The target was an anti-sigma factor antagonist from a Spirochaetota bacterium, possibly a single domain of that protein.

Target sequence: MKVEQRINYGYVIYDITGDITYDNFTEIEDAIKDTLPDNFINVVLNIERVPYINSSALGWLVKLMKEVNAKGYHFFLMNVNQEIMGLLKLTNTLQYFKIIPNEQVLVEKEKKKELDKILNEIEEEKQE

Starting minibinder sequence: PPPISEEDLEFLEEILENGEDFDEDDLDRVFFIFMRFFDNYPEFFEENEELLSEFFSAYVNFDFDDPDDYEELEELIREFLEFAQ

Predicted complex (target, then binder):
Amino acid sequence: MKVEQRINYGYVIYDITGDITYDNFTEIEDAIKDTLPDNFINVVLNIERVPYINSSALGWLVKLMKEVNAKGYHFFLMNVNQEIMGLLKLTNTLQYFKIIPNEQVLVEKEKKKELDKILNEIEEEKQE
Amino acid sequence: PPPISEEDLEFLEEILENGEDFDEDDLDRVFFIFMRFFDNYPEFFEENEELLSEFFSAYVNFDFDDPDDYEELEELIREFLEFAQ
């Protein structure tokens, strides 16, 4: 299992590759504790490359969400596949997670913010 | 292999006896005993979806200052042990 961090679109994104298990989950926790920057409040766990999770892995996701939220951050899951979405619905845990369907959503959100800044600057120049 | 290890069973029984010394590490340990059991016995999971949902809710919403949450968790532990034996 591999954890890689990146900062894009105003989000701190952790890309997970491989199976999340009871024996390896602490690698995700340690990576977040070691690398989470103070100046970003949006934390994303990208599970595109995690094909399946069991009950223990789901339990760790819930624990991680609680810890991240308790520190004043906003926790998101991204790229949740049908198998994992089914598990979240079955266990009635979907309600605890904020879901980003895919990275393109963040790309479009960032583009809209840049456009809005440009339009606001143009409007301010007209009113000067 | 037995449904719950002897060590985990002793821990759960001790929690039922000494709930007031209960801390966040104890809560996590209780919760992950249940999660590992569900991993090893998926048929139990499928037959007890409501119980699993109740464990998640109790875990997420646990307030260490609320005696009612301790009582709810203890009831869930007892219900679990009845099924796991």
């Amino acid at each position: 299992m591999k954890v890689e961090q990146r900062i894009n679109y105003g989000y701190v994104i952790y890309d997970i590759t491989g199976d999340i298990t009871y024996d390896n989950f602490t690698e995700i926790e340690d990576a977040i504790k070691d690398t989470l920057p103070d100046n970003f409040i949006n934390v994303v766990l990208n599970i595109e490359r995690v094909p399946y999770i069991n009950s223990s892995a789901l339990g760790w996701l819930v624990k991680l969400m609680k810890e991240v939220n308790a520190k004043g951050y906003h926790f998101f899951l991204m790229n949740v596949n049908q198998e994992i979405m089914g598990l979240l619905k079955l266990t009635n845990t979907l309600q605890y997670f904020k879901i980003i369907p895919n990275e393109q959503v963040l790309v479009e959100k960032e583009k809209k913010k840049e456009l809005d800044k440009i339009l606001n600057e143009i409007e301010e120049e007209k009113q000067e | 292999p037995p449904p719950i290890s002897e060590e985990d069973l002793e821990f759960l029984e001790e929690i039922l006896e000494n709930g007031e010394d209960f801390d966040e590490d104890d809560l996590d340990r209780v919760f992950f005993i249940f999660m590992r059991f569900f991993d090893n016995y998926p048929e139990f999971f499928e037959e007890n979806e409501e119980l699993l949902s109740e464990f998640f809710s109790a875990y997420v919403n646990f307030d260490f200052d609320d005696p009612d949450d301790y009582e709810e968790l203890e009831e869930l532990i007892r219900e679990f042990l009845e099924f796991a034996q």

All structures and binding effects described here were computed, and none was measured.

## Variant 1: D28Q, F45W, F56A

With D28Q, F45W and F56A, predicted binding suffered greatly relative to the starting design. The binder's Asp28 had rested against target Lys63, its Phe45 against Leu87, Leu90 and Thr91, and its Phe56 against Leu58, Val62 and Thr93. The variant could not be placed reliably on the target. Removing the Phe56 ring plausibly left a hydrophobic patch uncovered, although no change was isolated.

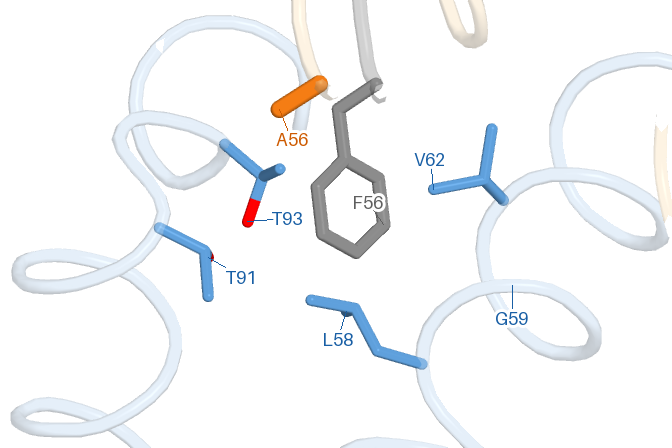
F56A is shown with target Leu58, Gly59, Val62, Thr91 and Thr93, with the old side chain gray, the new one orange and target residues blue. These views use one predicted model apiece and draw its polar contacts as dashes; the text goes by what most predictions agree on, which may be fewer bonds.

## Variant 2: D39Q

The binder was altered by D39Q, and its predicted grip loosened sharply. Asp39, in the binder's second helix, had hydrogen-bonded to target Asn54 and Ser56 and to the backbone of Ser55 and Ser56. Gln39 bonded only to Ser56, and binder contacts with target Tyr22, Leu87 and Leu90 also disappeared. A short, charged carboxylate probably suited this polar site better than a longer, neutral amide.

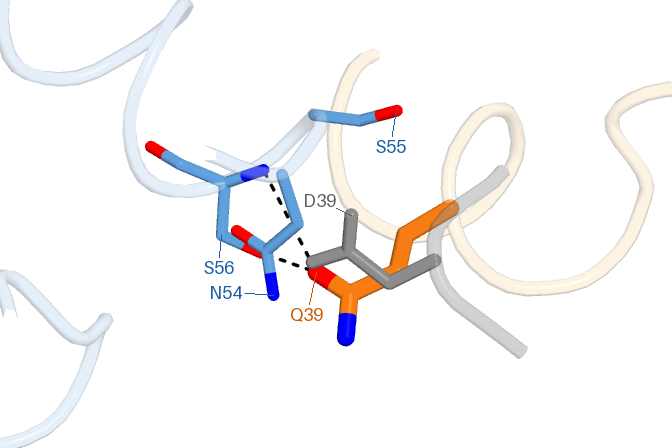
D39Q is shown with target Asn54, Ser55 and Ser56.

## Variant 3: Q85N

Q85N was predicted to leave binding essentially unchanged. Neither amide formed a lasting target contact from the binder's C-terminus, and the starting design remained the best so far.

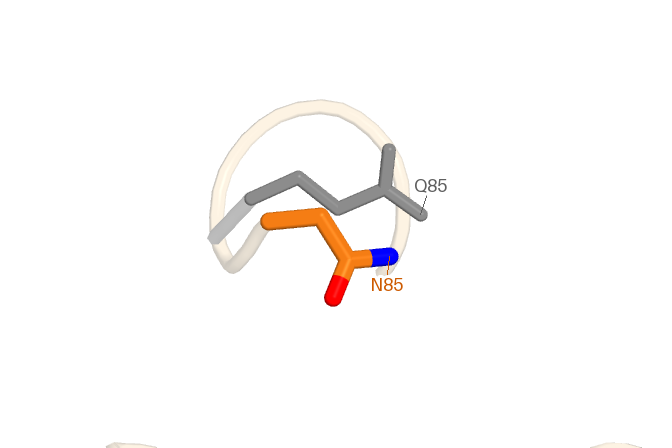
Q85N is shown, with no target residue near enough to draw.

## Variant 4: F31G, F32Y, E49R

When the binder took on F31G, F32Y and E49R, its predicted engagement was severely impaired. Binder Phe31 had covered target Gly59, Phe32 had lain against Tyr22, Gly59, Trp60 and Lys63, and Glu49 had touched Leu90. No dependable complex emerged. Glycine removes a ring and destabilizes helices, but the added hydroxyl or reversed charge could also have contributed.

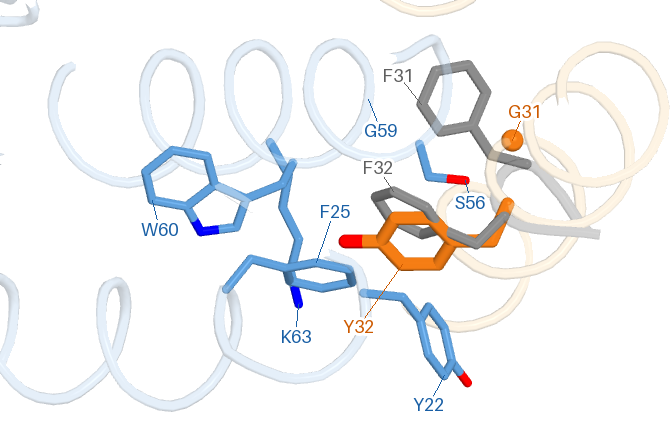
F32Y and F31G are shown with target Tyr22, Phe25, Ser56, Gly59, Trp60 and Lys63.

## Variant 5: L27I

L27I amounted to a downgrade in predicted binding. Binder Leu27 had only grazed target Lys66, and Ile27 made no persistent contact. Binder Phe32 and Arg36 also lost their contacts with target Tyr22, including the arginine's hydrogen bond. The β-branched side chain may have shifted the second helix, an indirect effect that the contacts could not establish.

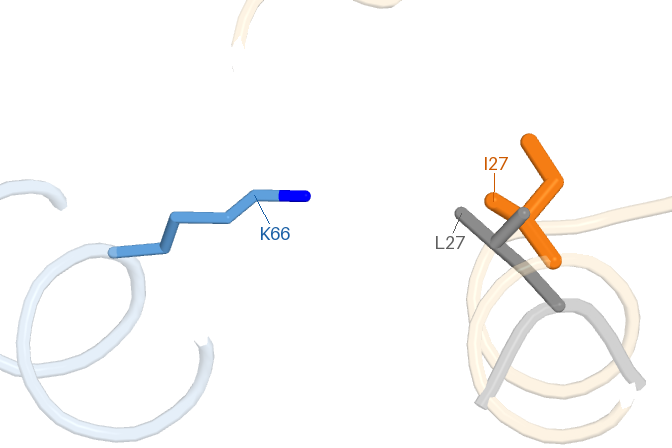
L27I is shown with target Lys66.

## Variant 6: V60Q

With V60Q, predicted binding fell steeply. Val60, in the binder's third helix, had sat against target Tyr96, whereas the variant had no trustworthy bound arrangement. A longer, polar side chain was probably a poor substitute for a compact hydrophobic one beside this aromatic ring.

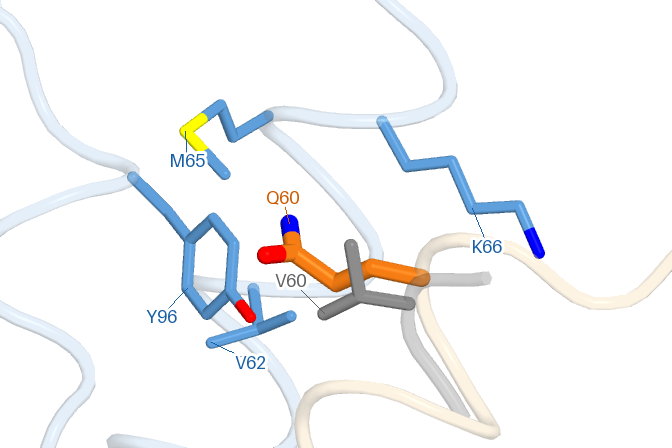
V60Q is shown with target Val62, Met65, Lys66 and Tyr96.

## Variant 7: M35L

The binder was altered by M35L, which tightened its predicted grip. Met35 had contacted target Ser55 and Gly59, while Leu35 lay against Ser55 and Ser56. Binder Ser53 gained a hydrogen bond to the target Thr91 backbone, although binder Asp39 lost its packing against Ser56 and Phe45 its contact with Leu87. The shorter, less flexible leucine may have seated better against these small target residues. M35L was carried forward in the new best design so far.

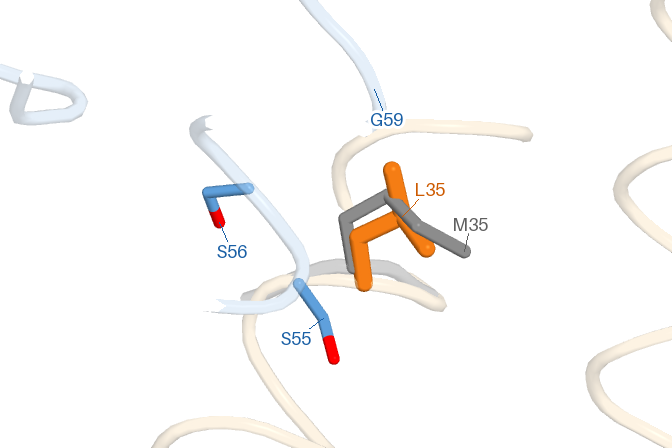
M35L is shown with target Ser55, Ser56 and Gly59.

## Variant 8: E43Q

E43Q was predicted to have little effect on binding and was not kept. Neither side chain engaged the target consistently from the binder's third helix, so this negative charge appeared dispensable.

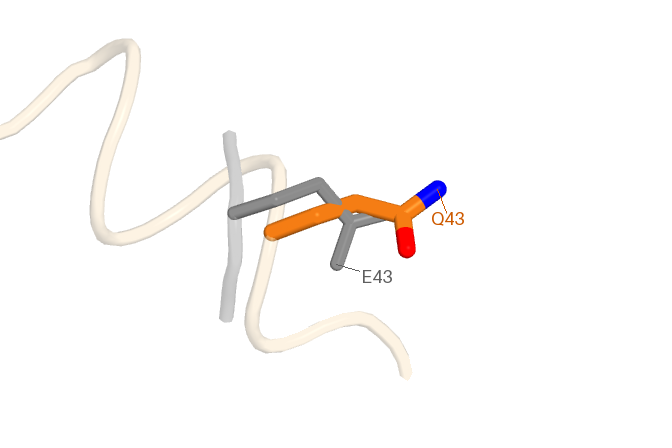
E43Q is shown, with no target residue close enough to appear.

## Variant 9: D21N

When the binder took on D21N, its predicted engagement was preserved. This binder loop position made no sustained target contact as either an acid or an amide, and the change was set aside.

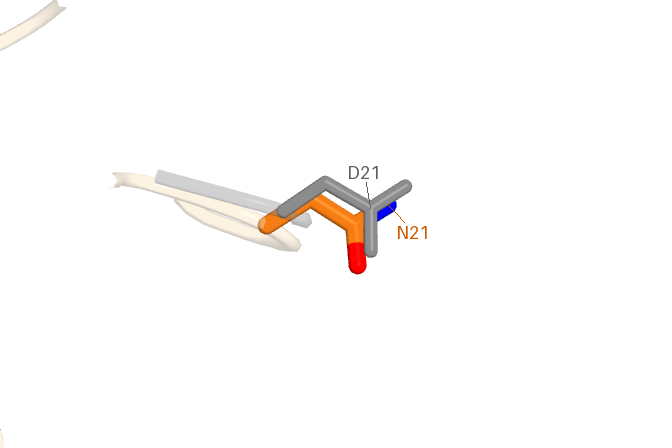
D21N is shown without target residues, none being nearby.

## Variant 10: F45Y

F45Y proved roughly neutral for predicted binding and was not adopted. Binder Phe45 had contacted target Leu90 and Thr91. Tyr45 lay against Ser55, Leu87 and Leu90 and hydrogen-bonded to Ser55, including its backbone. Elsewhere, the hydrogen bond from binder Ser53 moved from target Thr91 to Asn92, binder Asp39 lost its bond to Asn54, and binder Leu52 left Thr91. Gains and losses apparently cancelled.

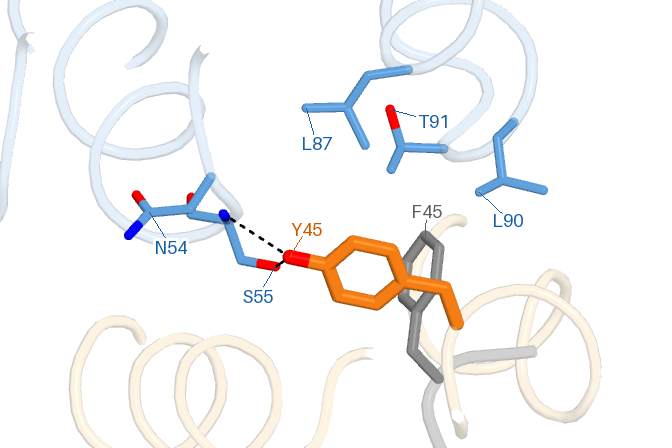
F45Y is shown with target Asn54, Ser55, Leu87, Leu90 and Thr91.

## Variant 11: F31L, D39V, F56W

With F31L, D39V and F56W, predicted binding suffered heavily. In the best design so far, binder Phe31 covered target Gly59, Asp39 bonded to the Asn54–Ser56 segment, and Phe56 lay among Leu58, Gly59, Val62, Thr91 and Thr93. The variant yielded no reliable complex. Valine could not supply the aspartate's side-chain hydrogen bonds and tryptophan may have been too bulky, but these effects were not separated.

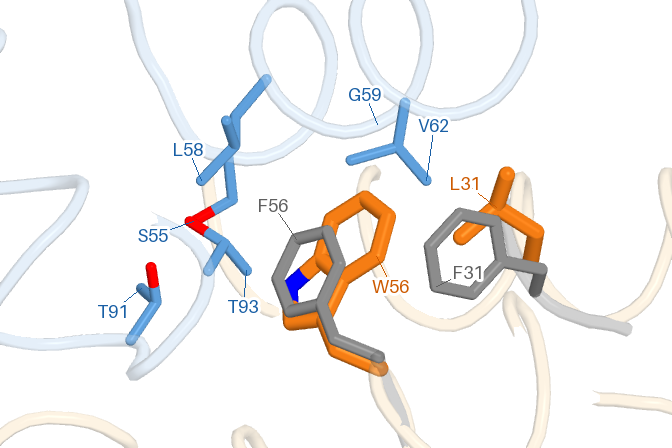
F56W and F31L are shown with target Ser55, Leu58, Gly59, Val62, Thr91 and Thr93, with the variant overlaid on the earlier design's pose.

## Variant 12: F31L, F56Y, V60I

The binder was altered by F31L, F56Y and V60I, and its predicted grip stayed about the same. Binder Leu31 only brushed target Gly59. Tyr56 kept the phenylalanine's contacts and added a hydrogen bond to the Gly59 backbone, while Ile60 reached Val62 as well as Tyr96. Binder Ser53 again exchanged target Thr91 for Asn92. The changes were not retained, but their tolerance suggested that F31L was not the main problem in variant 11.

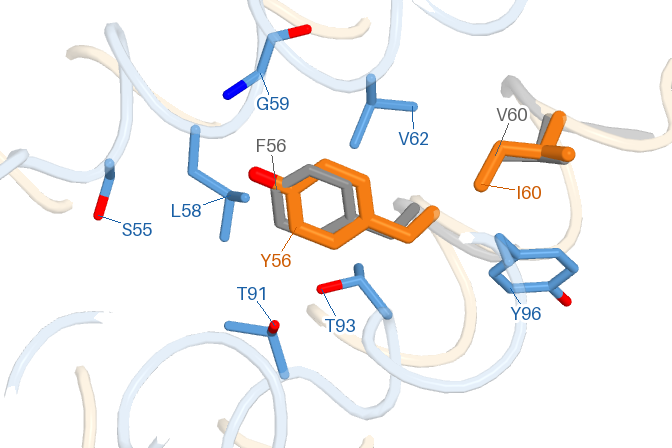
F56Y and V60I are shown with target Ser55, Leu58, Gly59, Val62, Thr91, Thr93 and Tyr96.

## Variant 13: D39S, S53Y, F56T

D39S, S53Y and F56T were together predicted to weaken binding greatly, and the binder's placement became uncertain. Ser39 lacked the charge and reach of the aspartate at target Asn54–Ser56, and Thr56 offered little surface to Leu58 and Val62. Tyr53 replaced the small serine that had bonded to the target Thr91 backbone. Any of these could have contributed.

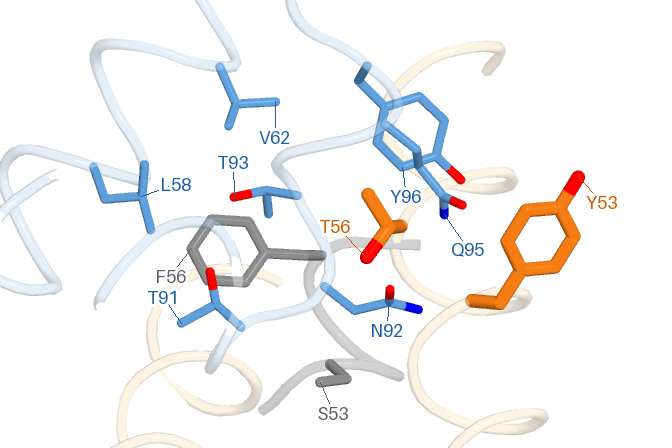
F56T and S53Y are shown with target Leu58, Val62, Thr91, Asn92, Thr93, Gln95 and Tyr96.

## Variant 14: D28L, D39N, F56L

When the binder took on D28L, D39N and F56L, its predicted engagement was badly impaired, with no credible bound arrangement. The changes removed negative charges beside target Lys63 and Asn54–Ser56, along with the ring against Leu58 and Val62. Similar size at binder position 39 and hydrophobicity at 56 were thus insufficient in this combination.

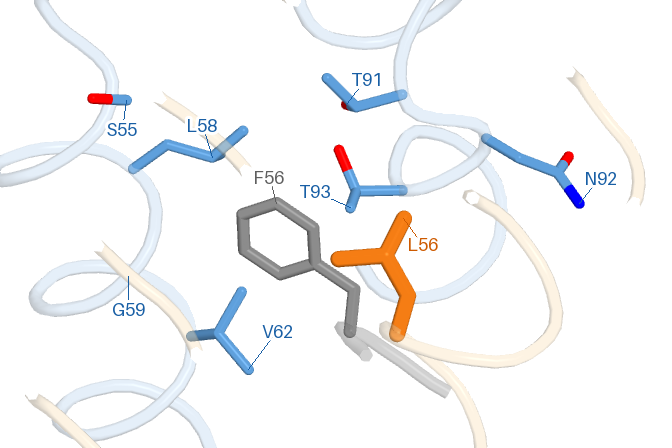
F56L is shown with target Ser55, Leu58, Gly59, Val62, Thr91, Asn92 and Thr93.

## Variant 15: F31Y, D39A, S57Y

F31Y, D39A and S57Y amounted to a major downgrade in predicted binding. No well-defined complex was obtained. Alanine removed the binder carboxylate that had bonded to target Asn54–Ser56, a plausible cause given variant 2. The tyrosines might also have crowded target Gly59, beside binder Phe31, or Tyr96, which binder Ser57 had only skimmed.

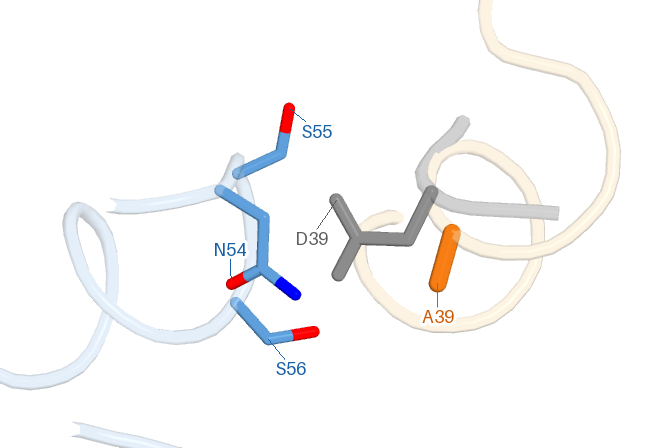
D39A is shown with target Asn54, Ser55 and Ser56, with the variant superimposed on the earlier design's pose.

## Variant 16: V30A, N40E, L52I

With V30A, N40E and L52I, predicted binding improved. Positions 30 and 40 in the binder's second helix had no stable target contact before or after, and Ile52 touched target Thr91 more lightly than Leu52 had. The contacts therefore did not explain the gain. Alanine and glutamate both favor helices more than the residues they replaced, which may have helped, but no change was tested alone. All three joined M35L in the best design so far.

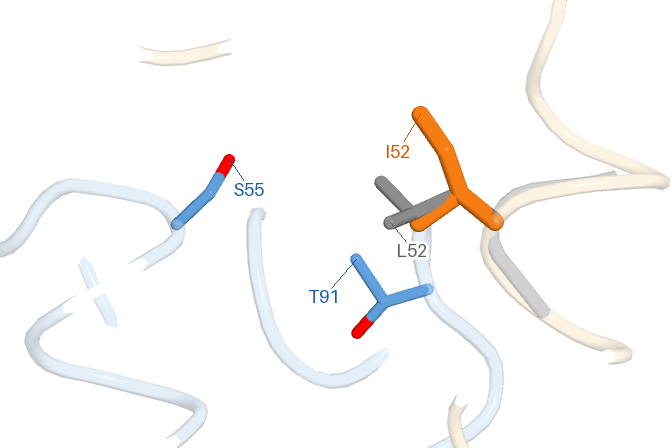
L52I is shown with target Ser55 and Thr91.

## Variant 17: F31H, D39Q, V60I

The binder was altered by F31H, D39Q and V60I, and its predicted grip loosened considerably. Binder His31 scarcely reached target Gly59, Gln39 bonded only to Ser56, and Ile60 contacted Val62 and Tyr96. Binder Leu35 shifted from target Ser56 to Gly59, Phe32 left Ser56, and Arg36 left Tyr22. D39Q was the likeliest contributor, having been damaging alone, though histidine may have added to the loss.

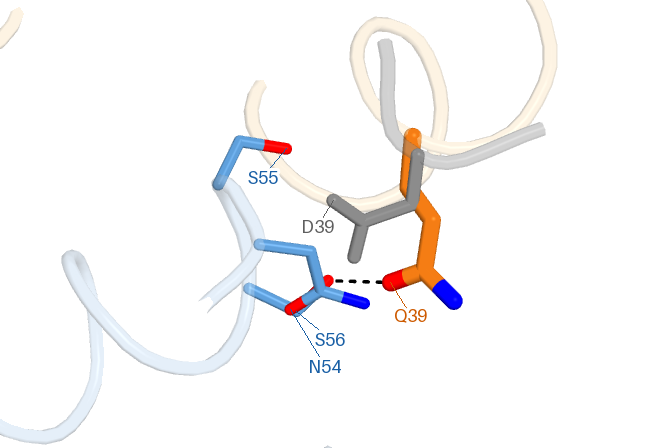
D39Q is shown with target Asn54, Ser55 and Ser56.

## Variant 18: L35S, D39S, S53N

L35S, D39S and S53N were predicted to weaken binding severely, and the variant found no convincing position on the target. The serines removed both the leucine that covered target Ser55 and Ser56 and the carboxylate that bonded there, probably undermining the same site. Binder Ser53 had by then only grazed target Thr91 and Asn92, and the effect of replacing it was unresolved.

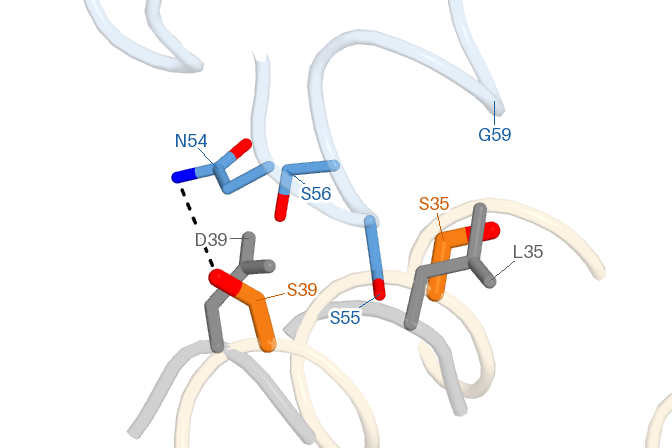
D39S and L35S are shown with target Asn54, Ser55, Ser56 and Gly59.

## Final design and target preferences

Variant 16 was the best design overall, carrying V30A, M35L, N40E and L52I. Its predicted binding was far better than that of the starting design, and its interface was modelled with confidence.

Final sequence: PPPISEEDLEFLEEILENGEDFDEDDLDRAFFIFLRFFDEYPEFFEENEELISEFFSAYVNFDFDDPDDYEELEELIREFLEFAQ

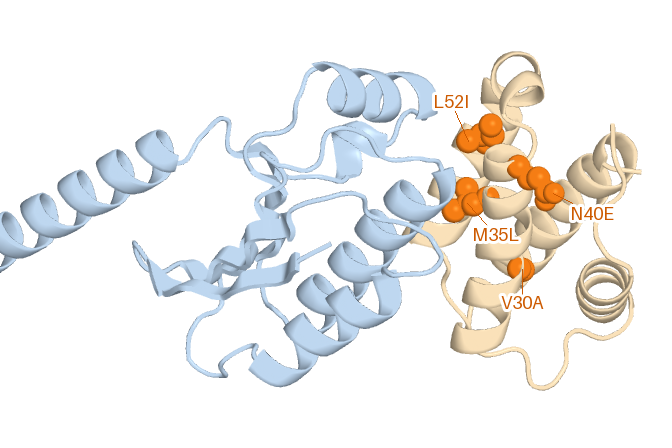
The final complex is shown with the target pale blue, the binder pale orange and side chains differing from the start as orange spheres.

On the binder's second helix, the predictions favored aspartate at position 39, hydrogen-bonded to target Asn54–Ser56, and leucine over methionine at 35, against Ser55 and Ser56. Binder Phe31 covered target Gly59, and Phe32 spanned Tyr22, Phe25, Ser56, Gly59 and Trp60. At the margins, binder Asp28 met target Lys63 and Arg36 met Tyr22.

On the third helix, the predictions favored phenylalanine or tyrosine at 56, against target Leu58, Gly59, Val62, Thr91 and Thr93, although this position was never changed alone. Either ring also served at 45, beside target Leu90, and position 60 suited valine or isoleucine against Tyr96. Binder Glu49 against target Leu90 and Tyr59 against Val62, Lys63 and Lys66 completed the interface, but their individual importance was untested.

The predictions argued against glutamine at binder positions 39 and 60 and isoleucine at 27. More broadly, every variant that replaced Asp39, or gave position 56 a smaller side chain or tryptophan, was predicted to bind far worse, mostly in combination with other changes. Conservative changes at the non-contacting positions 21, 43 and 85 offered no predicted benefit.